The target is a ribosome-associated protein from Oscillospiraceae.

Target sequence: MQKIKVPIRTEYIKMDSLLKFAGVADTGGMAKEIIEQGEVTLDGETVVQRGKKVRPGMTVQVGLDVLIEVTSA

Starting binder sequence: SLFAFIRNNFVVKSVRVGPDGDVYVFDLVDEDGNEYALRLVRDADVPADNEDDIIYNPFLFKRSGNELTGRPFEPVTKAEIDAFIASLRQ

Structure prediction before any mutation:
């Protein structure tokens, strides 16, 4: 399990942008596909909307391999 | 600036851009041998009148074991990124 801490200065970050920052996807199309295929959970709940807003204190898991903790900068 | 900070503190080992231009990745090493990645992600919510004005949001990730910890920086333009890349070839 790779752990990635992403401290943001903004109110939120969109899920597809987060996957690009975390290195899970290198293109918008790849990020969209991963999300829409149901590989992503937000605080334990599956999310399929690429524009889902992720806020400080939330945790995103991608498959079995990657855990992303979004925090306040 | 971000790129002055990068030039003064790191050796740039590699640079790549994703095929759709959304992501730039710089692999960096500091003087102690610690590994970093600077990831610049296009901000789709900020419109640009031309390609040079496209805005990217930077995060600098430090690797510590199996954990990556990011540090955000102020946005940069595609023009600034391209100029920095060009400067690395000199």
């Amino acid at each position: 399990m790779q752990k990635i801490k992403v401290p943001i200065r903004t109110e939120y970050i969109k899920m597809d942008s987060l996957l690009k920052f975390a290195g899970v996807a290198d293109t918008g199309g790849m990020a969209k596909e991963i999300i829409e295929q149901g590989e992503v959970t937000l605080d334990g709940e599956t999310v399929v909307q690429r524009g889902k807003k992720v806020r400080p204190g939330m945790t995103v898991q991608v498959g079995l391999d990657v855990l992303i903790e979004v925090t306040s900068a | 600036s971000l790129f002055a900070f990068i030039r003064n503190n790191f050796v740039v080992k590699s640079v790549r851009v994703g095929p759709d231009g959304d992501v730039y990745v710089f692999d960096l090493v500091d003087e102690d041998g610690n590994e970093y990645a600077l990831r610049l992600v296009r901000d789709a919510d900020v419109p640009a009148d031309n390609e040079d004005d496209i805005i990217y949001n930077p995060f600098l990730f430090k690797r510590s074991g199996n954990e990556l910890t990011g540090r955000p920086f102020e946005p940069v333009t595609k023009a600034e990124i391209d100029a920095f890349i060009a400067s690395l070839r000199q």

All structures and binding effects here are computed predictions, not measurements.

The first step introduces D20Y+R63Q into the starting binder, our initial template. Its loop residue D20 rests on target T27 and hydrogen-bonds to the G28 backbone, while R63, in strand 4, grazes target Q2. What happens to predicted binding?

Result: It drops sharply, leaving no reliable binding pose. Tyrosine may be too bulky to replace aspartate here, but either mutation could be responsible.

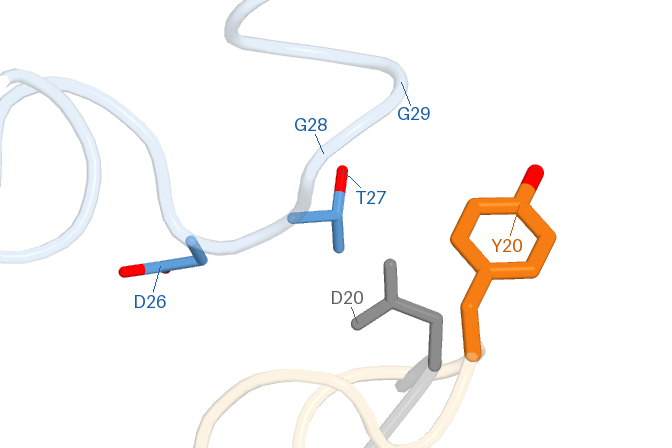
D20Y is shown near target D26 through G29, with the old side chain gray, the new one orange and target residues blue. Throughout, dashed lines are the polar contacts of just the one model drawn; the description keeps to bonds found in a majority of the models.

Binder R39, in strand 3, hydrogen-bonds to the backbone of target K20 and F21, lies against G23 and forms a salt bridge with D26. N57, in strand 4, touches target F21. How does R39E+N57A fare against the template?

Result: It is predicted to fare far worse, with no convincing placement. Glutamate cannot donate arginine's hydrogen bonds and would repel D26, though N57A may also contribute.

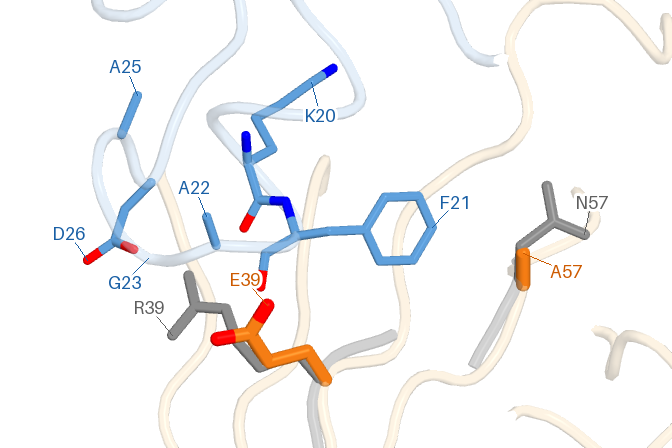
R39E+N57A is overlaid on the template's pose near target K20, F21, G23 and D26.

Binder E67, in strand 5, lies against target K3 and K5 and forms a salt bridge with K5. Can E67K out-bind the template?

Result: No, it falls far short in the prediction, and its pose is uncertain. A positive charge beside two target lysines probably turns attraction into repulsion.

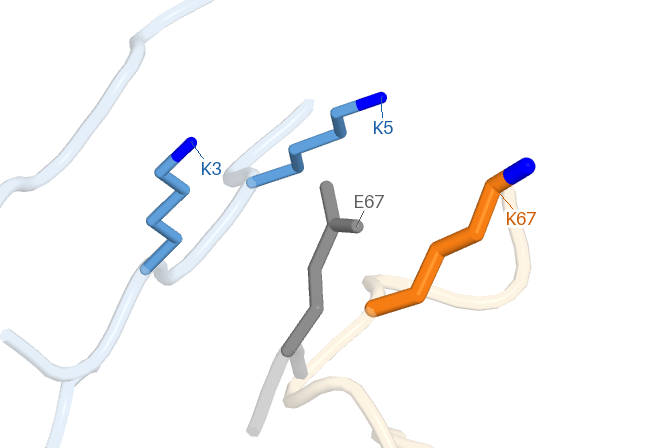
E67K is overlaid on the template's pose beside target K3 and K5.

Binder R63 only brushes target Q2, and R71, in strand 5, has no lasting target contact. What does R63K+R71V do to binding?

Result: Predicted binding decreases. Neither new residue holds a contact. Binder T69 and P72 gain contacts with target K5 and P7, respectively, while binder F61 loses target V6. These shifts do not clearly explain the decline.

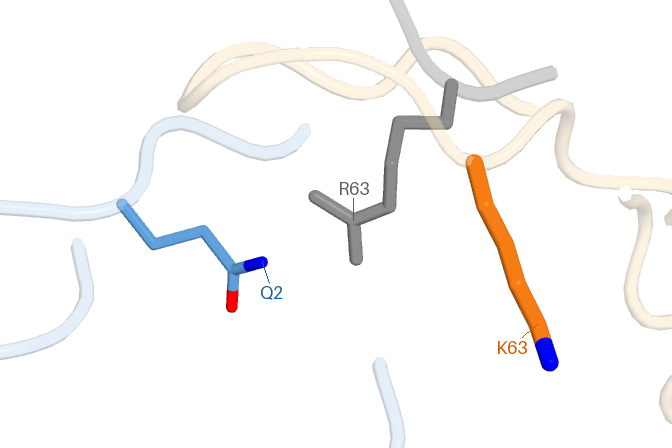
R63K is shown with target Q2.

Binder loop residue D22 forms a salt bridge with target K20 and a hydrogen bond to the G28 backbone. How does D22S compare with the template?

Result: It is predicted to do much worse and has no dependable pose. Serine is short and neutral, so the lost pairing with K20 is a likely cause.

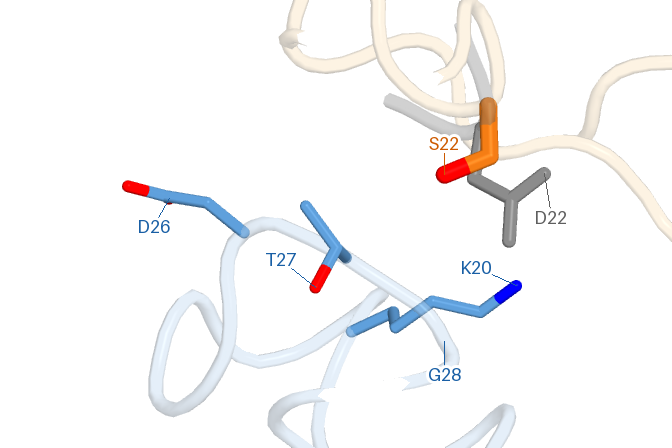
D22S is shown near target K20, D26, T27 and G28.

Binder loop residue D45 forms a salt bridge with target K14, while binder R71 makes no stable contact. Can D45E+R71Q beat the template?

Result: No, it is predicted to fall short. E45 keeps the salt bridge and Q71 stays clear of the target, so the contacts leave this unexplained.

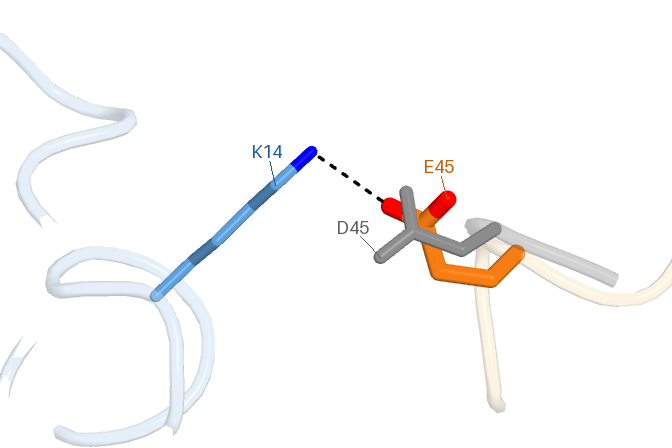
D45E is shown with target K14.

The next step is R16Y+R71E. Binder R16, in strand 1, forms a salt bridge with target D26, and R71 has no regular partner on the target. What happens to binding?

Result: Predicted binding falls steeply, and no trustworthy pose emerges. Tyrosine cannot supply the charge that complements D26, although the charge reversal at binder position 71 may matter too.

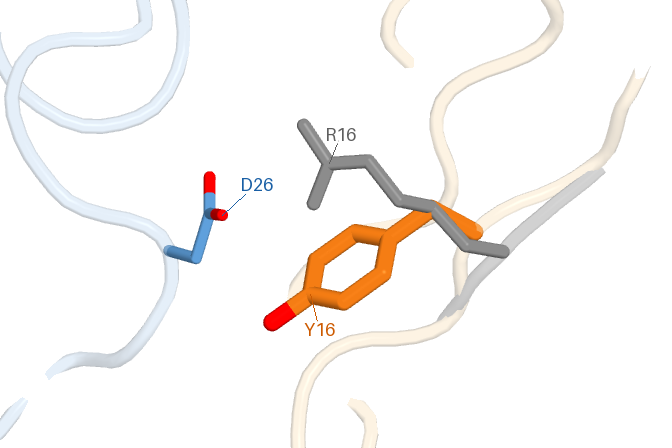
R16Y is overlaid on the template's pose beside target D26.

Binder L68, in strand 5, makes backbone hydrogen bonds with target K3 and K5, pairing the two strands, and its side chain sits against I4. How does L68E fare?

Result: It fares far worse in the prediction, with no settled pose. Burying a charge against hydrophobic I4 is probably costly enough to disrupt the pairing.

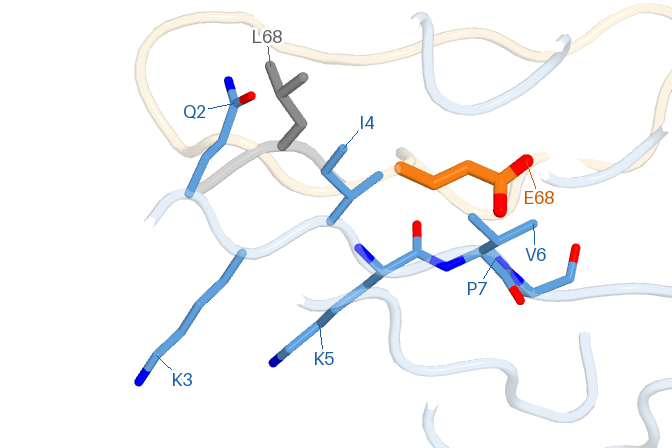
L68E is overlaid on the template's pose along target Q2 through P7.

Binder loop residue P19 rests on target T27, and binder R63 skims target Q2. Can P19S+R63K out-bind the template?

Result: Yes, it is predicted to, and it becomes the template. S19 only grazes T27 and K63 holds no contact, but binder R39 gains a hydrogen bond to the target A25 backbone. Removing proline may let the loop relax, though this step does not separate the two mutations.

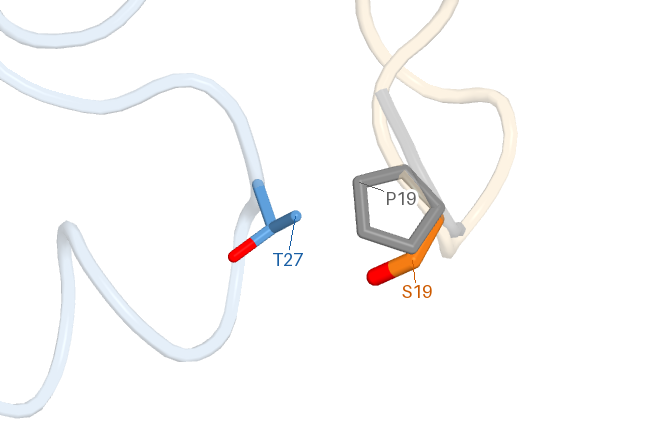
P19S is shown with target T27.

In this template, binder N57 touches target F21 and binder E67 lies against target K3. What follows from N57K+E67V?

Result: Predicted binding decreases greatly, and the pose becomes unreliable. Together the mutations add positive charge and remove negative charge, which plausibly suits this lysine-rich face poorly.

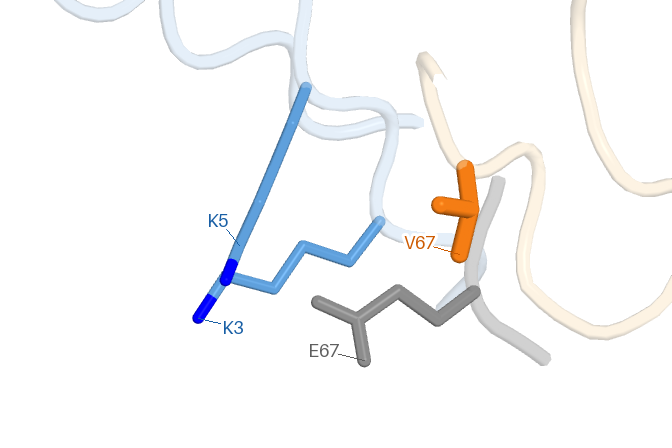
E67V is overlaid on the template's pose beside target K3 and K5.

In binder strand 5, G70 shares a backbone hydrogen bond with target K5. P72 rests on target R9 and hydrogen-bonds to it through its own backbone. How does G70Y+P72Q compare?

Result: It is predicted to do far worse. Y70 merely brushes target K5 and P7, and Q72 skims P7, I8 and R9. Binder R39 loses its bond to target F21, and binder F61 loses target I4 and V6. The larger side chains may pry the paired strands apart.

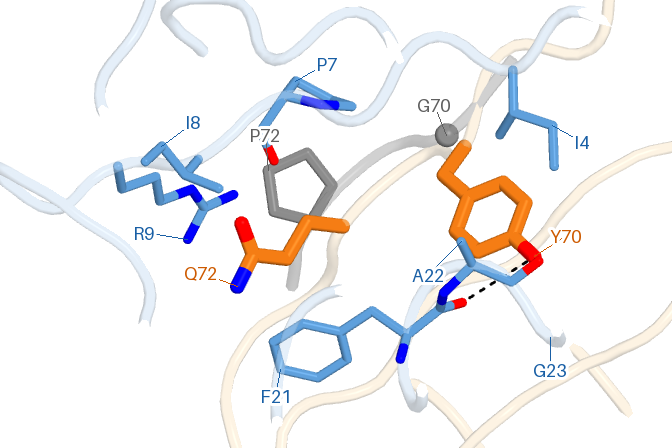
G70Y+P72Q is shown with target residues including I4, P7, R9 and F21.

Binder loop residue F73 grazes target R9, while S87, in helix 2, has no lasting target contact. Can F73L+S87E outdo the template?

Result: Yes, predicted binding improves, and both mutations join the template. Neither new residue steadily touches the target, but binder P72 now rests on target P7. The benefit may be indirect, and neither mutation can be credited alone.

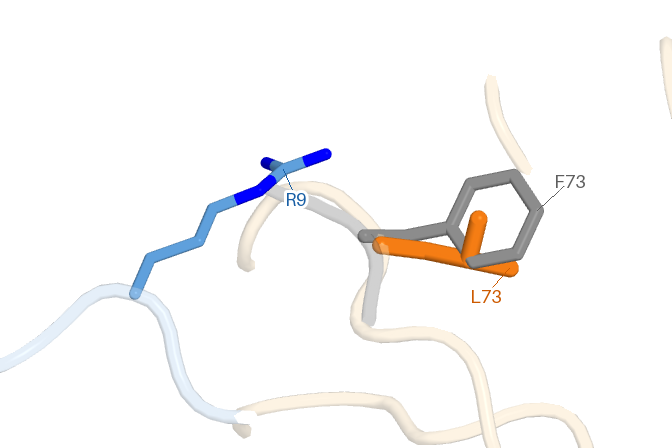
F73L is shown with target R9.

Binder E67 touches target K3, and binder G70 pairs with the K5 backbone. What does E67Y+G70I do to binding?

Result: Predicted binding weakens drastically, with no credible pose. The variant both removes an acid beside the target's lysines and adds bulk where glycine probably permits a close approach.

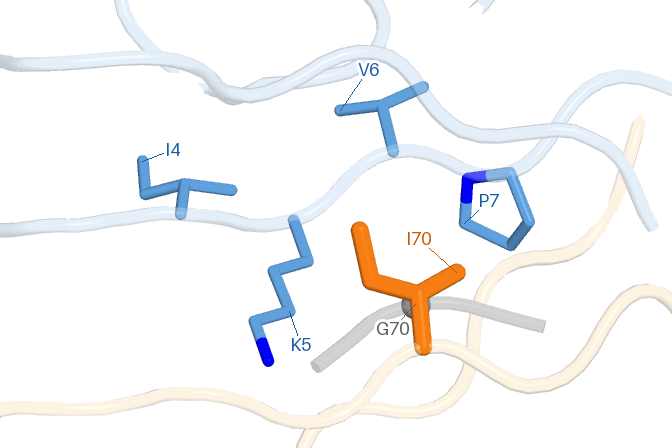
G70I is shown near target I4 through P7.

Binder R39 now bonds to the backbone of target K20, F21 and A25, besides touching G23 and pairing with D26. Binder loop residue E74 forms a salt bridge with target R9. How does R39D+E74R fare?

Result: It is predicted to fare much worse and cannot be placed reliably. Each mutation puts like charges where a salt bridge stood, so either could be damaging.

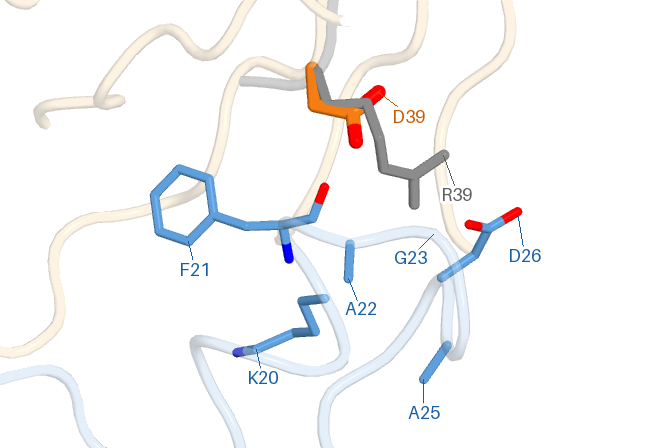
R39D is overlaid on the template's pose near target K20, F21, A25 and D26.

Binder R39 has those same partners, and binder L68 pairs with target K3 and K5 while touching I4. Can R39F+L68I out-bind the template?

Result: No, it is computed to fall far short, without a dependable pose. Phenylalanine offers neither arginine's charge nor its hydrogen bond donors. Isoleucine stays hydrophobic, but its own effect cannot be separated here.

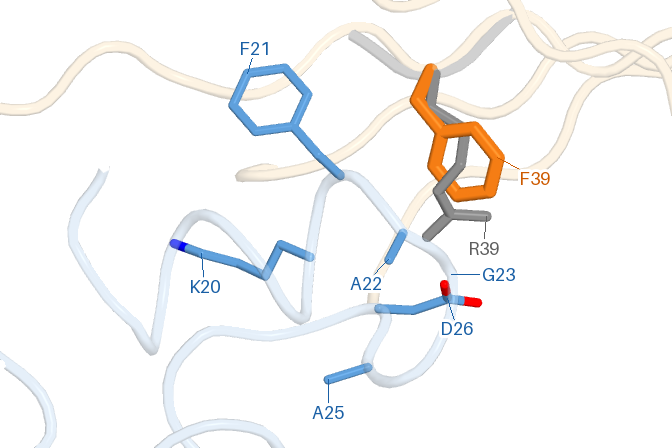
R39F is overlaid on the template's pose near target K20, F21, A25 and D26.

Along the paired strands, binder E67 touches target K3, and binder L68 meets target K3, I4 and K5. What happens with E67Q+L68A?

Result: Predicted binding drops sharply. Q67 holds no contact, and A68 touches target P7 instead. Binder N66 loses its backbone bond to target K3, and binder F61 loses target V6 and F21. Without the acid and the leucine, the strand seems to slip out of register.

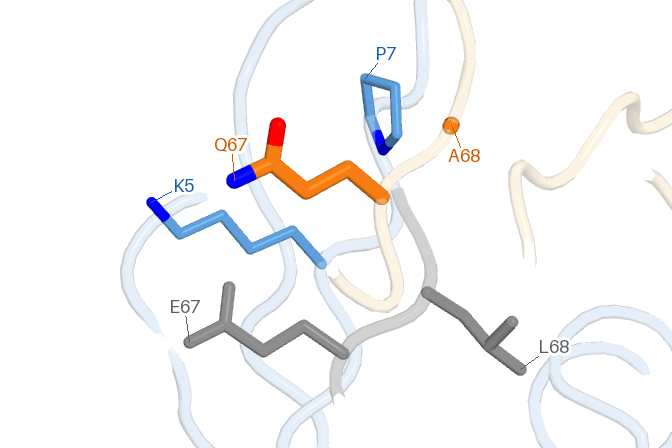
E67Q+L68A is shown near target K5 and P7, with the old binder overlaid on the new pose.

Binder P72 sits against target P7, R9 and A73, and its backbone bonds to R9. How does P72V compare with the template?

Result: It is predicted to do far worse. V72 keeps P7 and R9 but loses A73. Binder R39 also loses its bond to target F21, and binder F61 loses target V6. Both losses also accompanied G70Y+P72Q, suggesting that proline's rigid ring helps align the wider interface.

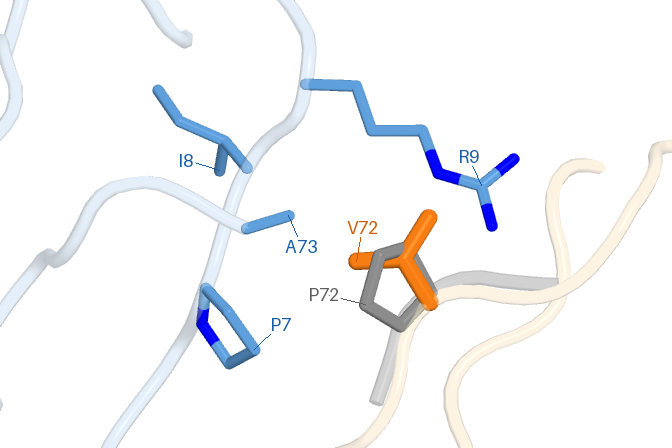
P72V is shown with target P7, I8, R9 and A73.

Binder D20 touches target T27 and bonds to the G28 backbone, while binder loop residue N66 pairs with the target K3 backbone. Can D20S+N66Q beat the template?

Result: No, predicted binding is far weaker, and the pose is uncertain. Serine, like tyrosine earlier, lacks the carboxylate that suits a backbone NH, though N66Q may share the blame.

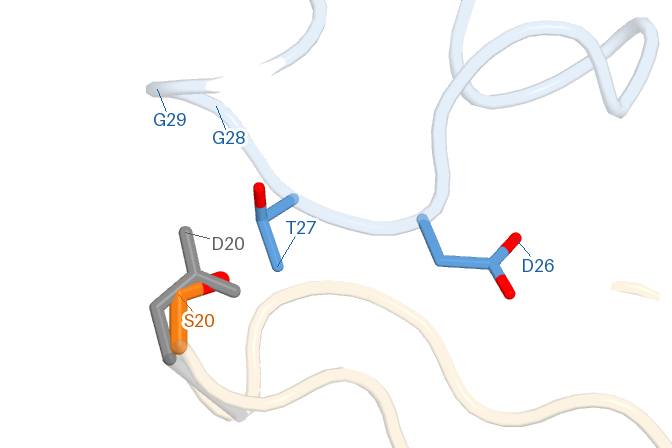
D20S is overlaid on the template's pose near target D26 through G29.

Binder F59, in strand 4, lies against target V6, P7 and F21. What does F59I do to binding?

Result: Predicted binding increases, and the mutation is kept. I59 retains P7 and F21 but gives up V6. A smaller hydrophobic residue that favors strands may fit more comfortably, although the contacts alone do not explain the gain.

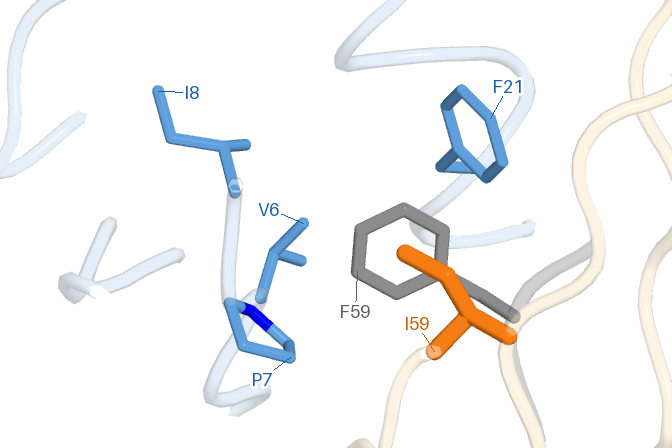
F59I is shown with target V6, P7, I8 and F21.

The best design overall carries P19S+F59I+R63K+F73L+S87E. It is predicted to bind far better than the starting binder, with a confidently modelled interface.

Final binder sequence: SLFAFIRNNFVVKSVRVGSDGDVYVFDLVDEDGNEYALRLVRDADVPADNEDDIIYNPILFKKSGNELTGRPLEPVTKAEIDAFIAELRQ

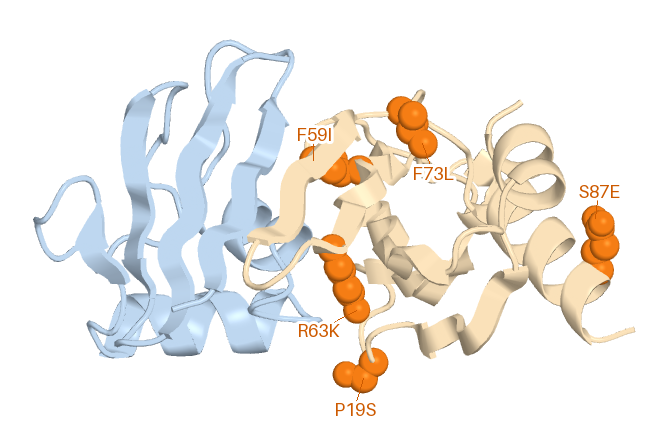
The final complex shows the target in pale blue, the binder in pale orange and the mutated side chains as orange spheres.

For this target, the predictions favor a binder strand that pairs with target K3 and K5 through the backbone of N66, L68 and G70. Along that strand, they favor an acid at 67, leucine at 68, proline at 72 and probably glycine at 70. Beside it, hydrophobic binder residues V41, I59 and F61 cover the target patch formed by I4, V6, P7 and F21, with isoleucine preferred over phenylalanine at 59.

Around this core, the predictions favor complementary polar groups: binder R16 and R39 at target D26, D22 at target K20, E74 at target R9, and D20 at the target G28 backbone. Binder R39 also bonds to the backbone of target K20 and F21. Single mutations support binder positions 22, 59, 67, 68 and 72, while the others rest on paired mutations or modelled contacts. The predictions disfavor reversing or removing these charges, placing an acid against target I4, and crowding the paired strands.